Q: The target is a phage tail protein from Chromobacterium, possibly just one domain of it. Its helical site mixes aromatic and other oily side chains with charges of both signs. How can a nanobody cover the oily surface while accommodating the charges?

Target sequence: MNQTVKLTSAITLNGVKTDTMTMREPTVGDQLSARKVAGADDGEYELHMFASVLGCAPSDLHQLTMFDYAELQKAWFRLVSRDESAGGEPR

Starting nanobody: QVQLVESGGGLVQAGGSLRLSCAASGNTFSMKLVGWYRQTPGSQRELVATISRDGSSDAGNTNYVDSVKGRFTISGDNAKNTVYLQMSSLKPEDTAVYYCNLKAMKPGTLELYDYWGQGTQVTVSS

Modelled complex:
Amino acid sequence: MNQTVKLTSAITLNGVKTDTMTMREPTVGDQLSARKVAGADDGEYELHMFASVLGCAPSDLHQLTMFDYAELQKAWFRLVSRDESAGGEPR
Amino acid sequence: QVQLVESGGGLVQAGGSLRLSCAASGNTFSMKLVGWYRQTPGSQRELVATISRDGSSDAGNTNYVDSVKGRFTISGDNAKNTVYLQMSSLKPEDTAVYYCNLKAMKPGTLELYDYWGQGTQVTVSS
């Protein structure tokens, strides 16, 4: 399950200008690793979680406008709040 | 803490209509997904309809299971913190306990809150 996020302001990842990011489904392992690094700092925790599921470095996300960062937060919500128990098969 | 109160269930003849209400009290978050689910004895609870609030960029803010499309309408009243399920053209197969579900998240914490109501019985006679 993935969520694609279109950025309004492109950022640079590994020397490549990028305006589209794909967020994979987070795992318990992602959560444990991000919390280990961030400790009690929720902002640092969120940043590390996003970097993990986007496949980039936490510092790469410093380039985002606050508007585009909020779009990542919405994408995260869609990933973790989806309902797969509706009796249908996920595709 | 959030509490969900469902109302509007009851007995209705086939072809009839009911409107279910789900009123939320307590702390409200900016990112919310409200769902109606239904369950018959011996079956798993199944999704009926959802409505997202507060600026989701998802395609449309409502979603329906195929068996109710065109007959059921989910809507919200933000001023009353209430979500409705208007059920029309009811069939005996719609007989179930209907539950309201609220999924919500406060940005910055990544914590998903998941709340359920007590359920309201809908019975459609043939």
């Amino acid at each position: 399950m993935n969520q694609t996020v279109k950025l309004t302001s492109a950022i640079t990842l590994n020397g490549v200008k990028t305006d589209t990011m794909t967020m994979r489904e987070p795992t318990v392992g992602d959560q444990l690793s991000a919390r280990k690094v961030a400790g009690a700092d929720d902002g640092e925790y969120e940043l590390h979680m996003f970097a993990s599921v986007l496949g980039c470095a936490p510092s790469d996300l410093h380039q985002l406008t606050m508007f585009d960062y909020a779009e990542l937060q919405k994408a995260w919500f869609r990933l973790v709040s989806r309902d797969e128990s509706a009796g249908g098969e996920p595709r | 803490q959030v509490q969900l109160v469902e109302s509007g269930g009851g007995l209705v003849q086939a072809g009839g209509s009911l409107r279910l209400s789900c009123a939320a009290s307590g702390n409200t978050f900016s990112m919310k997904l409200v769902g109606w689910y239904r369950q018959t004895p011996g079956s798993q609870r199944e999704l009926v309809a959802t409505i997202s609030r507060d600026g989701s960029s998802d395609a449309g803010n409502t979603n329906y299971v195929d068996s109710v499309k065109g007959r059921f309408t989910i809507s919200g009243d933000n001023a009353k913190n209430t979500v409705y399920l208007q059920m029309s053209s009811l069939k005996p197969e719609d007989t179930a306990v209907y539950y309201c579900n609220l999924k919500a998240m406060k940005p910055g914490t990544l914590e998903l809150y998941d709340y359920w109501g007590q359920g309201t019985q809908v019975t459609v006679s043939s």

A: It needs to match both shape and charge. All structures and binding effects here are computed rather than measured, and numbering runs sequentially along each chain. Initially, the binder's CDR3 loop sets L110 against target Y45, E46, M49, F50 and W76, and L112 against target F77, V80 and S81. Binder M31 and L33 also lean on F77.

Q: Is L110Y, in CDR3, tolerated without loss of predicted affinity?

A: No, predicted affinity falls. Leucine nestles in a largely hydrophobic pocket, whereas the tyrosine mutant cannot be docked reliably. The larger, hydroxyl-bearing ring may not fit. The starting design stays.

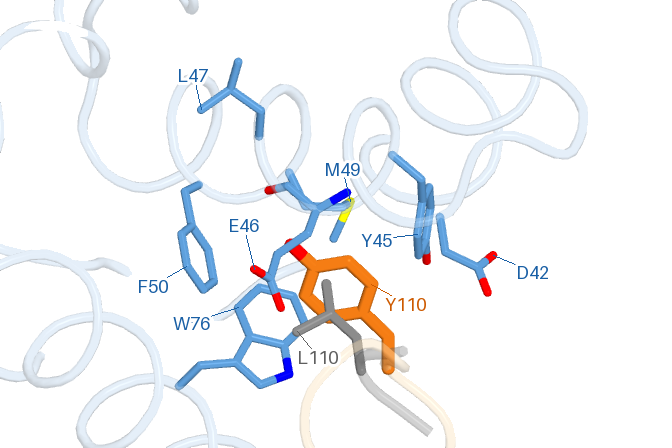
L110Y laid onto the earlier pose near target Y45, F50 and W76, with the old side chain gray, the new one orange and target residues blue. Each close-up shows one of several predicted models, with close polar atoms joined by dashes; some don't hold up in repeat predictions, and the text doesn't count them.

Q: Should S56D in CDR2, together with P107G in CDR3, be avoided?

A: Not necessarily; the pair is predicted to be neutral. Position 56 loses a glancing contact with target R78, and G107 grazes target E46. The pose shifts: binder Y37 and L47 leave target D83, L33 meets it, and binder T50 hydrogen-bonds to target S85. These changes may cancel out. Neither swap is kept.

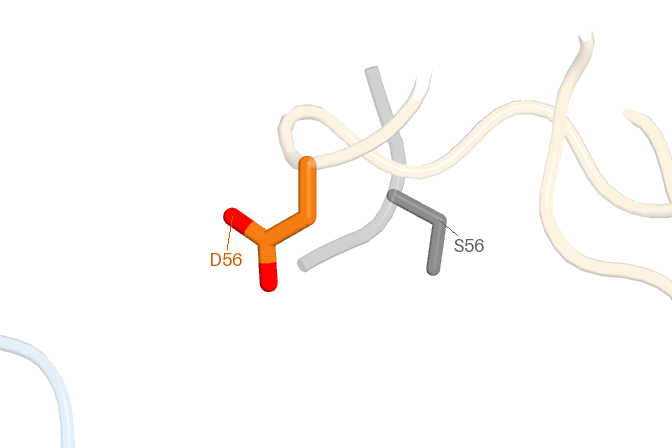
S56D, with the old binder laid onto the new pose and no target residue near enough to draw.

Q: Is the binder worse with G108H and T109S, both in CDR3?

A: No, it is predicted to bind better. Glycine offers only a backbone hydrogen bond to target E46. Histidine retains that, hydrogen-bonds through its side chain too, and rests against target D42, as does S109. Small or ring-shaped hydrogen-bond donors plausibly suit this acidic patch, although binder L112 leaves target F77. Both swaps enter the best design so far, with the credit undivided.

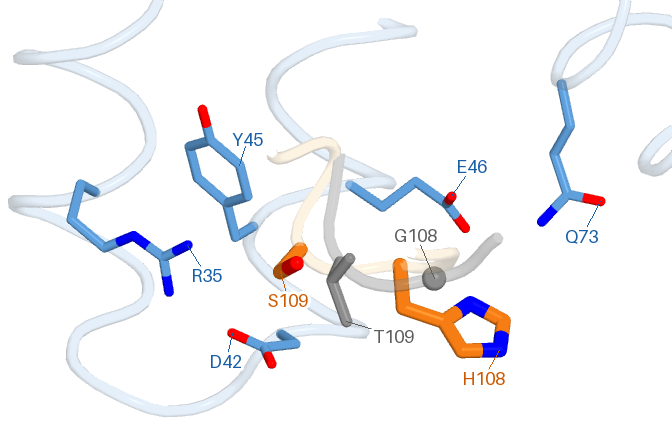
G108H and T109S beside target D42, Y45 and E46.

Q: Is S52E, in CDR2, tolerated?

A: Yes, and predicted affinity even improves. Serine makes no lasting contact, but the longer, negative glutamate forms a salt bridge with target R78, a likely source of the gain. Binder D54 also pairs with target K74, and L112 regains F77. The swap is kept.

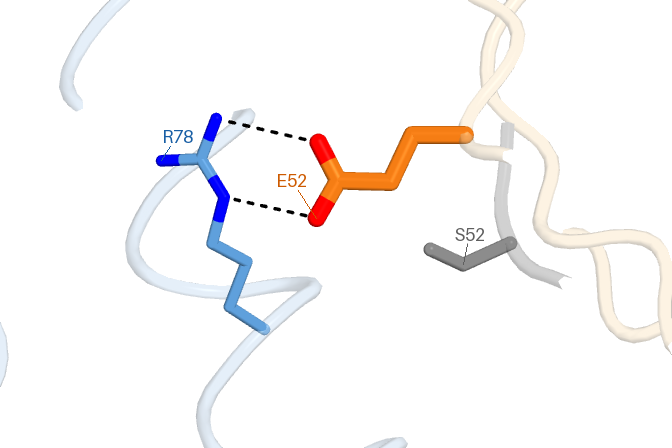
S52E beside target R78.

Q: Should H108G with S109R be avoided?

A: Yes, predicted binding drops sharply. The mutant gives up the histidine that grips target D42 and E46 and puts a long side chain next door. No dependable pose emerges, so contacts cannot apportion the blame. Both swaps are dropped.

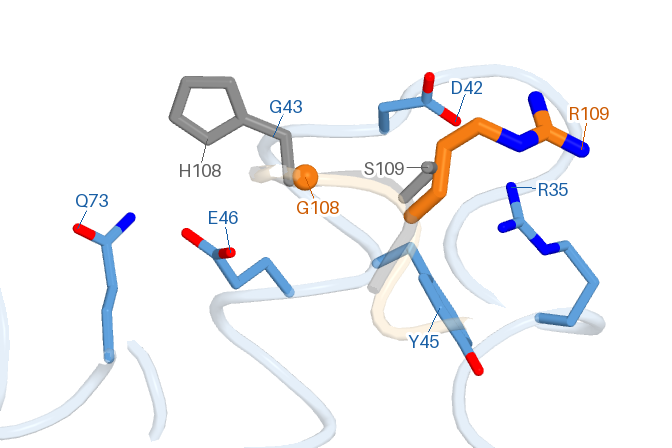
H108G and S109R near target R35, D42 and E46.

Q: Does L110F make a worse binder than the best design so far?

A: Yes, a much worse one in the predictions. Phenylalanine touches the same pocket residues as leucine, but binder S109 loses target D42 and L112 loses target F77. As with tyrosine, an aromatic ring may be too bulky, here unseating its loop neighbors. Leucine stays.

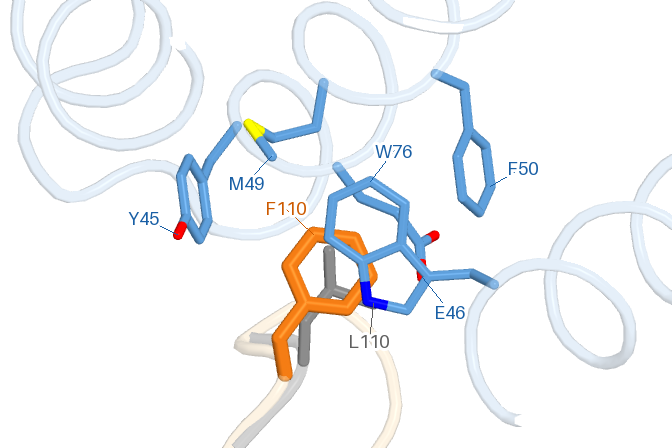
L110F among target Y45, E46, M49, F50 and W76.

Q: Is S109R tolerated on its own?

A: No, predicted affinity is lost. Arginine touches target D42 as serine does and adds a salt bridge, so the contacts don't explain the decline. The drop is smaller than with H108G included, suggesting that the histidine matters. Serine stays.

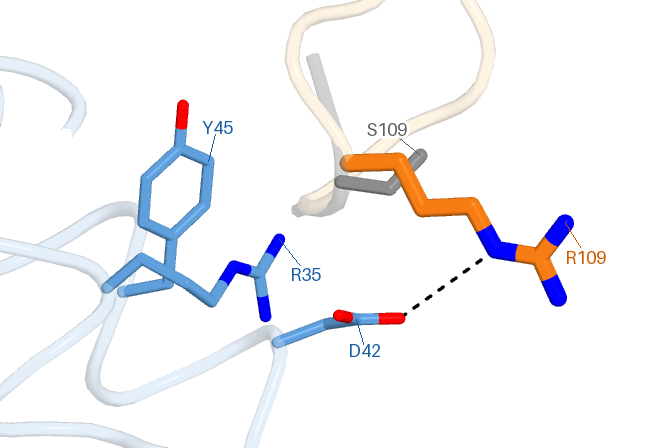
S109R near target R35, D42 and Y45.

Q: Should E52F, with D114S in CDR3, be avoided?

A: Yes, modelled binding weakens. Position 52 trades its salt bridge with target R78 for contact with target F77, while position 114 has no stable contact either way. The lost charge pair is the likelier cause, though it isn't isolated. Neither swap is kept.

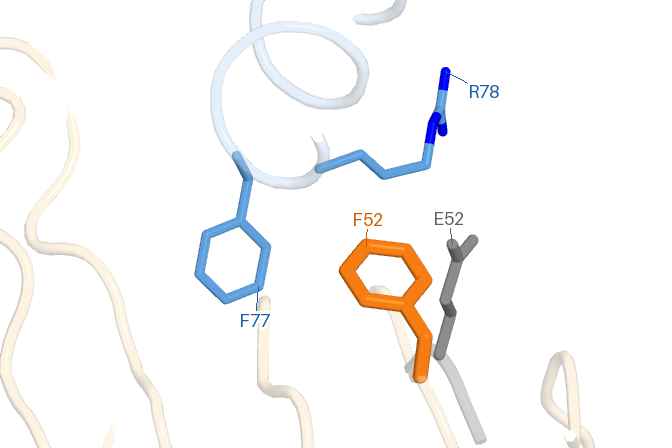
E52F beside target F77 and R78.

Q: Is the binder worse with H108R and S109Y?

A: Yes, it is predicted to bind far worse. The old residues sit against target D42, with histidine also bonded to E46; the mutant has no trustworthy pose. Two larger side chains may crowd this patch despite arginine's complementary charge. The pair is discarded.

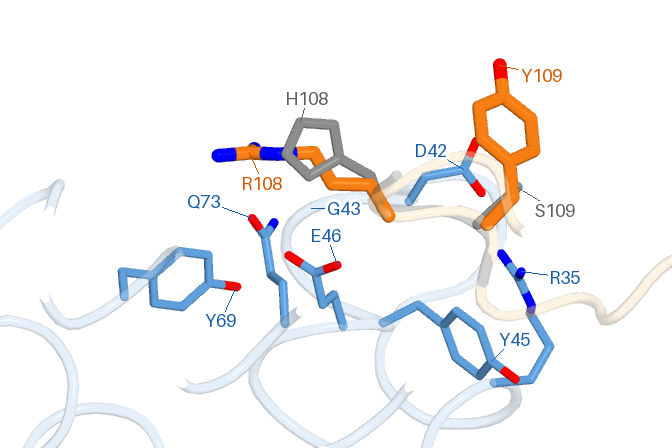
H108R and S109Y near target D42, Y45 and E46.

Q: Are D54E in CDR2 and M105I in CDR3 tolerated together?

A: Yes, with predicted affinity about unchanged. Glutamate preserves aspartate's salt bridge to target K74. Isoleucine holds target F77 but loses methionine's contact with W76, and binder M31 leaves target Q73. Both swaps conserve the chemistry, which may explain the tie. Neither is carried forward.

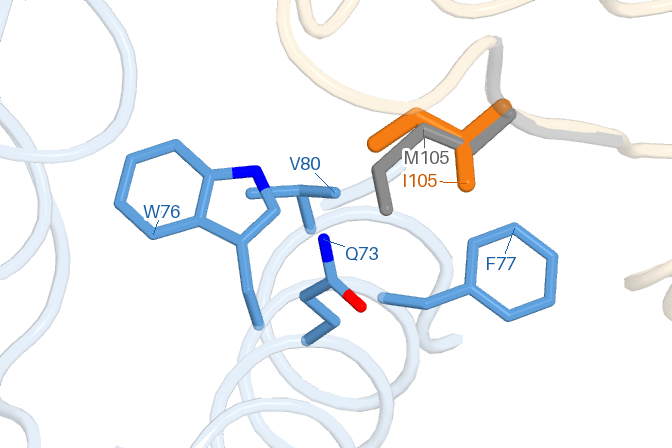
M105I near target Q73, W76, F77 and V80.

Q: Should D54F be avoided?

A: No, it boosts predicted binding. The salt bridge with target K74 disappears, but the ring lies against both K74 and target F77. Covering lysine's carbon chain and an aromatic neighbor is probably worth more than an exposed charge pair. F54 joins the best design so far.

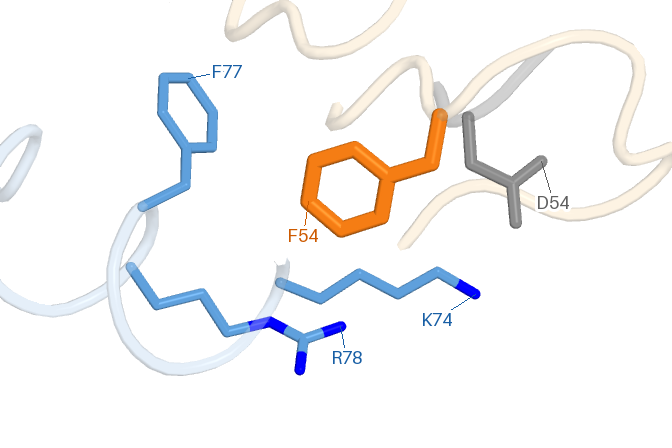
D54F against target K74, F77 and R78.

Q: Does F54A with H108G give a worse binder?

A: Yes, predicted binding is much weaker. Alanine still touches target K74 but cannot reach F77. Glycine retains only the backbone bond to target E46, and both it and binder S109 lose target D42. Either swap could contribute, and both are dropped.

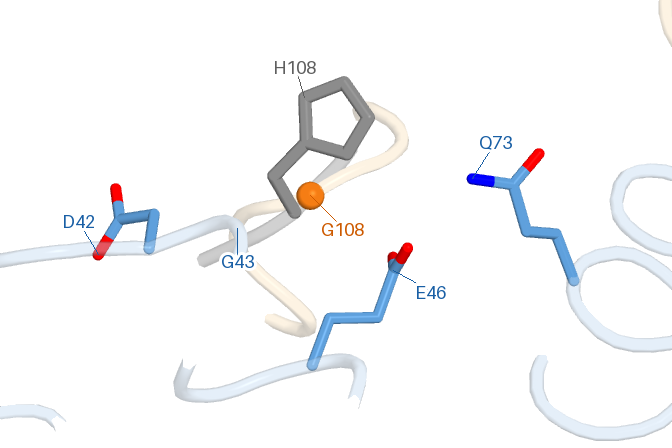
H108G near target D42, G43 and E46.

Q: Is L110I tolerated?

A: No, computed affinity falls. Isoleucine meets the same pocket residues and adds a backbone hydrogen bond to target W76, but the pose shifts and binder H108 loses target D42 and E46. The two side chains are equal in size, so the position of the branch seems to matter. Leucine stays.

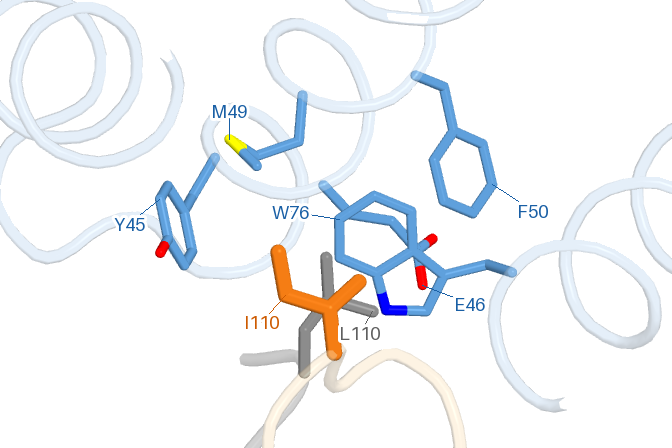
L110I among target Y45, M49, F50 and W76.

Q: Should R53I in CDR2, with L112Y in CDR3, be avoided?

A: No, the pair strengthens predicted binding. Position 53 has no persistent contact before or after. Tyrosine covers target F77, V80 and S81 as leucine does, perhaps more broadly, while binder M31 leaves F77 and binder L47 leaves target A86. The contacts don't establish which swap helps. Both are kept.

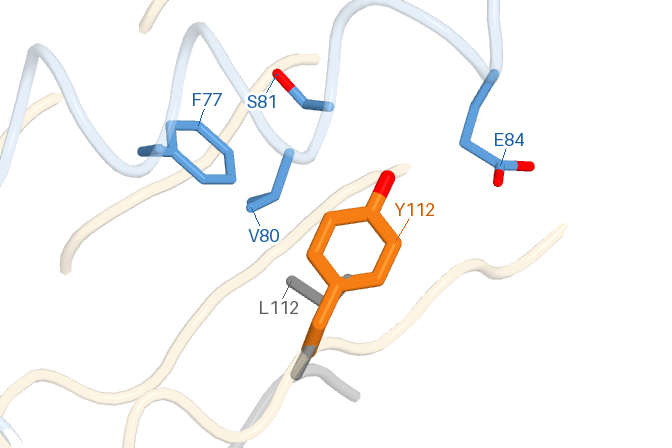
L112Y beside target F77, V80, S81 and E84.

Q: Is the binder worse with K32Y in CDR1 and K103N in CDR3?

A: Yes, far worse by prediction. Position 32 only skims target F77 either way. K103 rests on target S81, whereas the shorter asparagine merely brushes target F77 and R82. The pose shifts and binder Y112 loses F77. Lysine's reach may help seat the loop, though the swaps aren't separated. Both lysines stay.

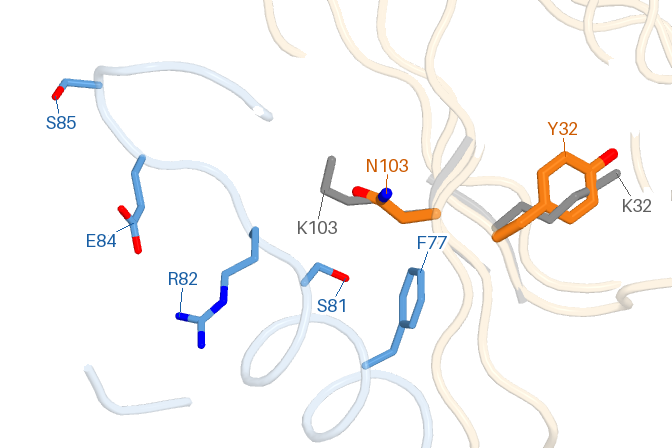
K103N and K32Y near target F77, S81 and R82.

Q: Is S109R tolerated in the current best design so far?

A: No, predicted affinity falls again. Arginine once more adds a salt bridge to serine's contact with target D42. Binder M31 trades target K74 for F77, and F54 gains target R78. None of this clearly explains the loss; arginine's bulk or nearby target R35 might offset the bridge. Serine stays.

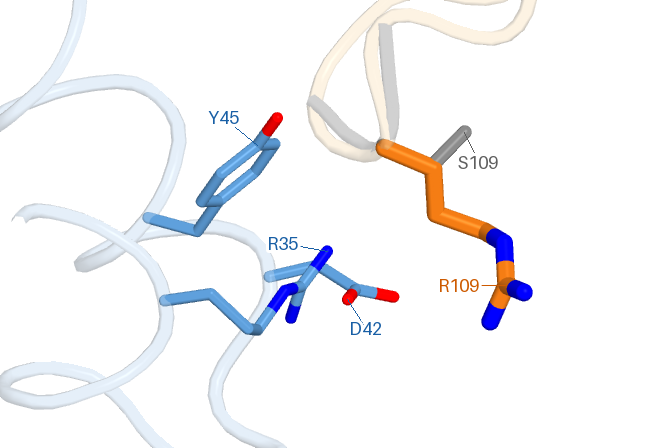
S109R beside target R35, D42 and Y45.

Q: Should K32F with L110E be avoided?

A: Yes, predicted binding drops steeply. Position 32 still just grazes target F77. Glutamate abandons most of leucine's pocket, touching target Q31 and Y45 and forming a salt bridge with target R35. Binder F54 gains target R78, but Y112 loses F77 and V80. A charge probably cannot replace the hydrophobic anchor. Neither swap is kept.

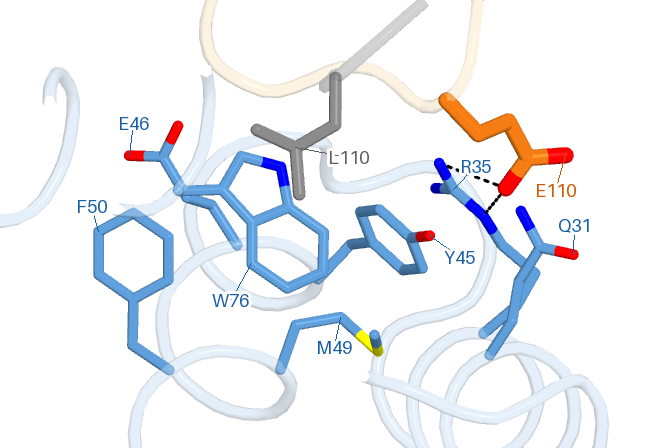
L110E near target Q31, R35, Y45 and W76.

Q: Which design comes out best overall?

A: The one carrying S52E, R53I, D54F, G108H, T109S and L112Y. It is predicted to bind far better than the start, with a confidently modelled interface.

Final sequence: QVQLVESGGGLVQAGGSLRLSCAASGNTFSMKLVGWYRQTPGSQRELVATIEIFGSSDAGNTNYVDSVKGRFTISGDNAKNTVYLQMSSLKPEDTAVYYCNLKAMKPHSLEYYDYWGQGTQVTVSS

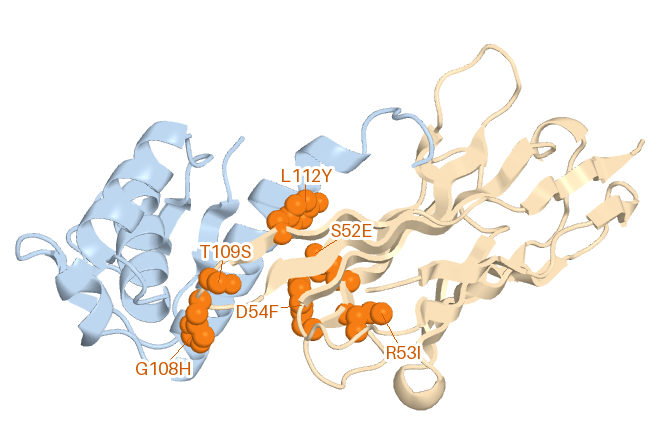
The final complex, with the target pale blue, the binder pale orange and side chains that differ from the start as orange spheres.

Q: What does this target want from a binder?

A: The predictions favor leucine at binder position 110, in the pocket formed by target Y45, E46, M49, F50 and W76. Beside it, they favor histidine at 108, hydrogen-bonded to target E46, and a small serine at 109 against D42. Target F77 is best surrounded by hydrophobic side chains, here binder L33, F54, M105 and Y112. At the edges, glutamate at 52 pairs with target R78, binder M31 covers Q73 and K74, and binder K103 rests on S81.

They disfavor aromatic, beta-branched or charged replacements at 110, arginine at 109, and combinations that remove H108, E52 or K103. A salt bridge is no guarantee of better predicted binding: it helps at 52, fails to help at 109, and is outdone by an aromatic ring at 54.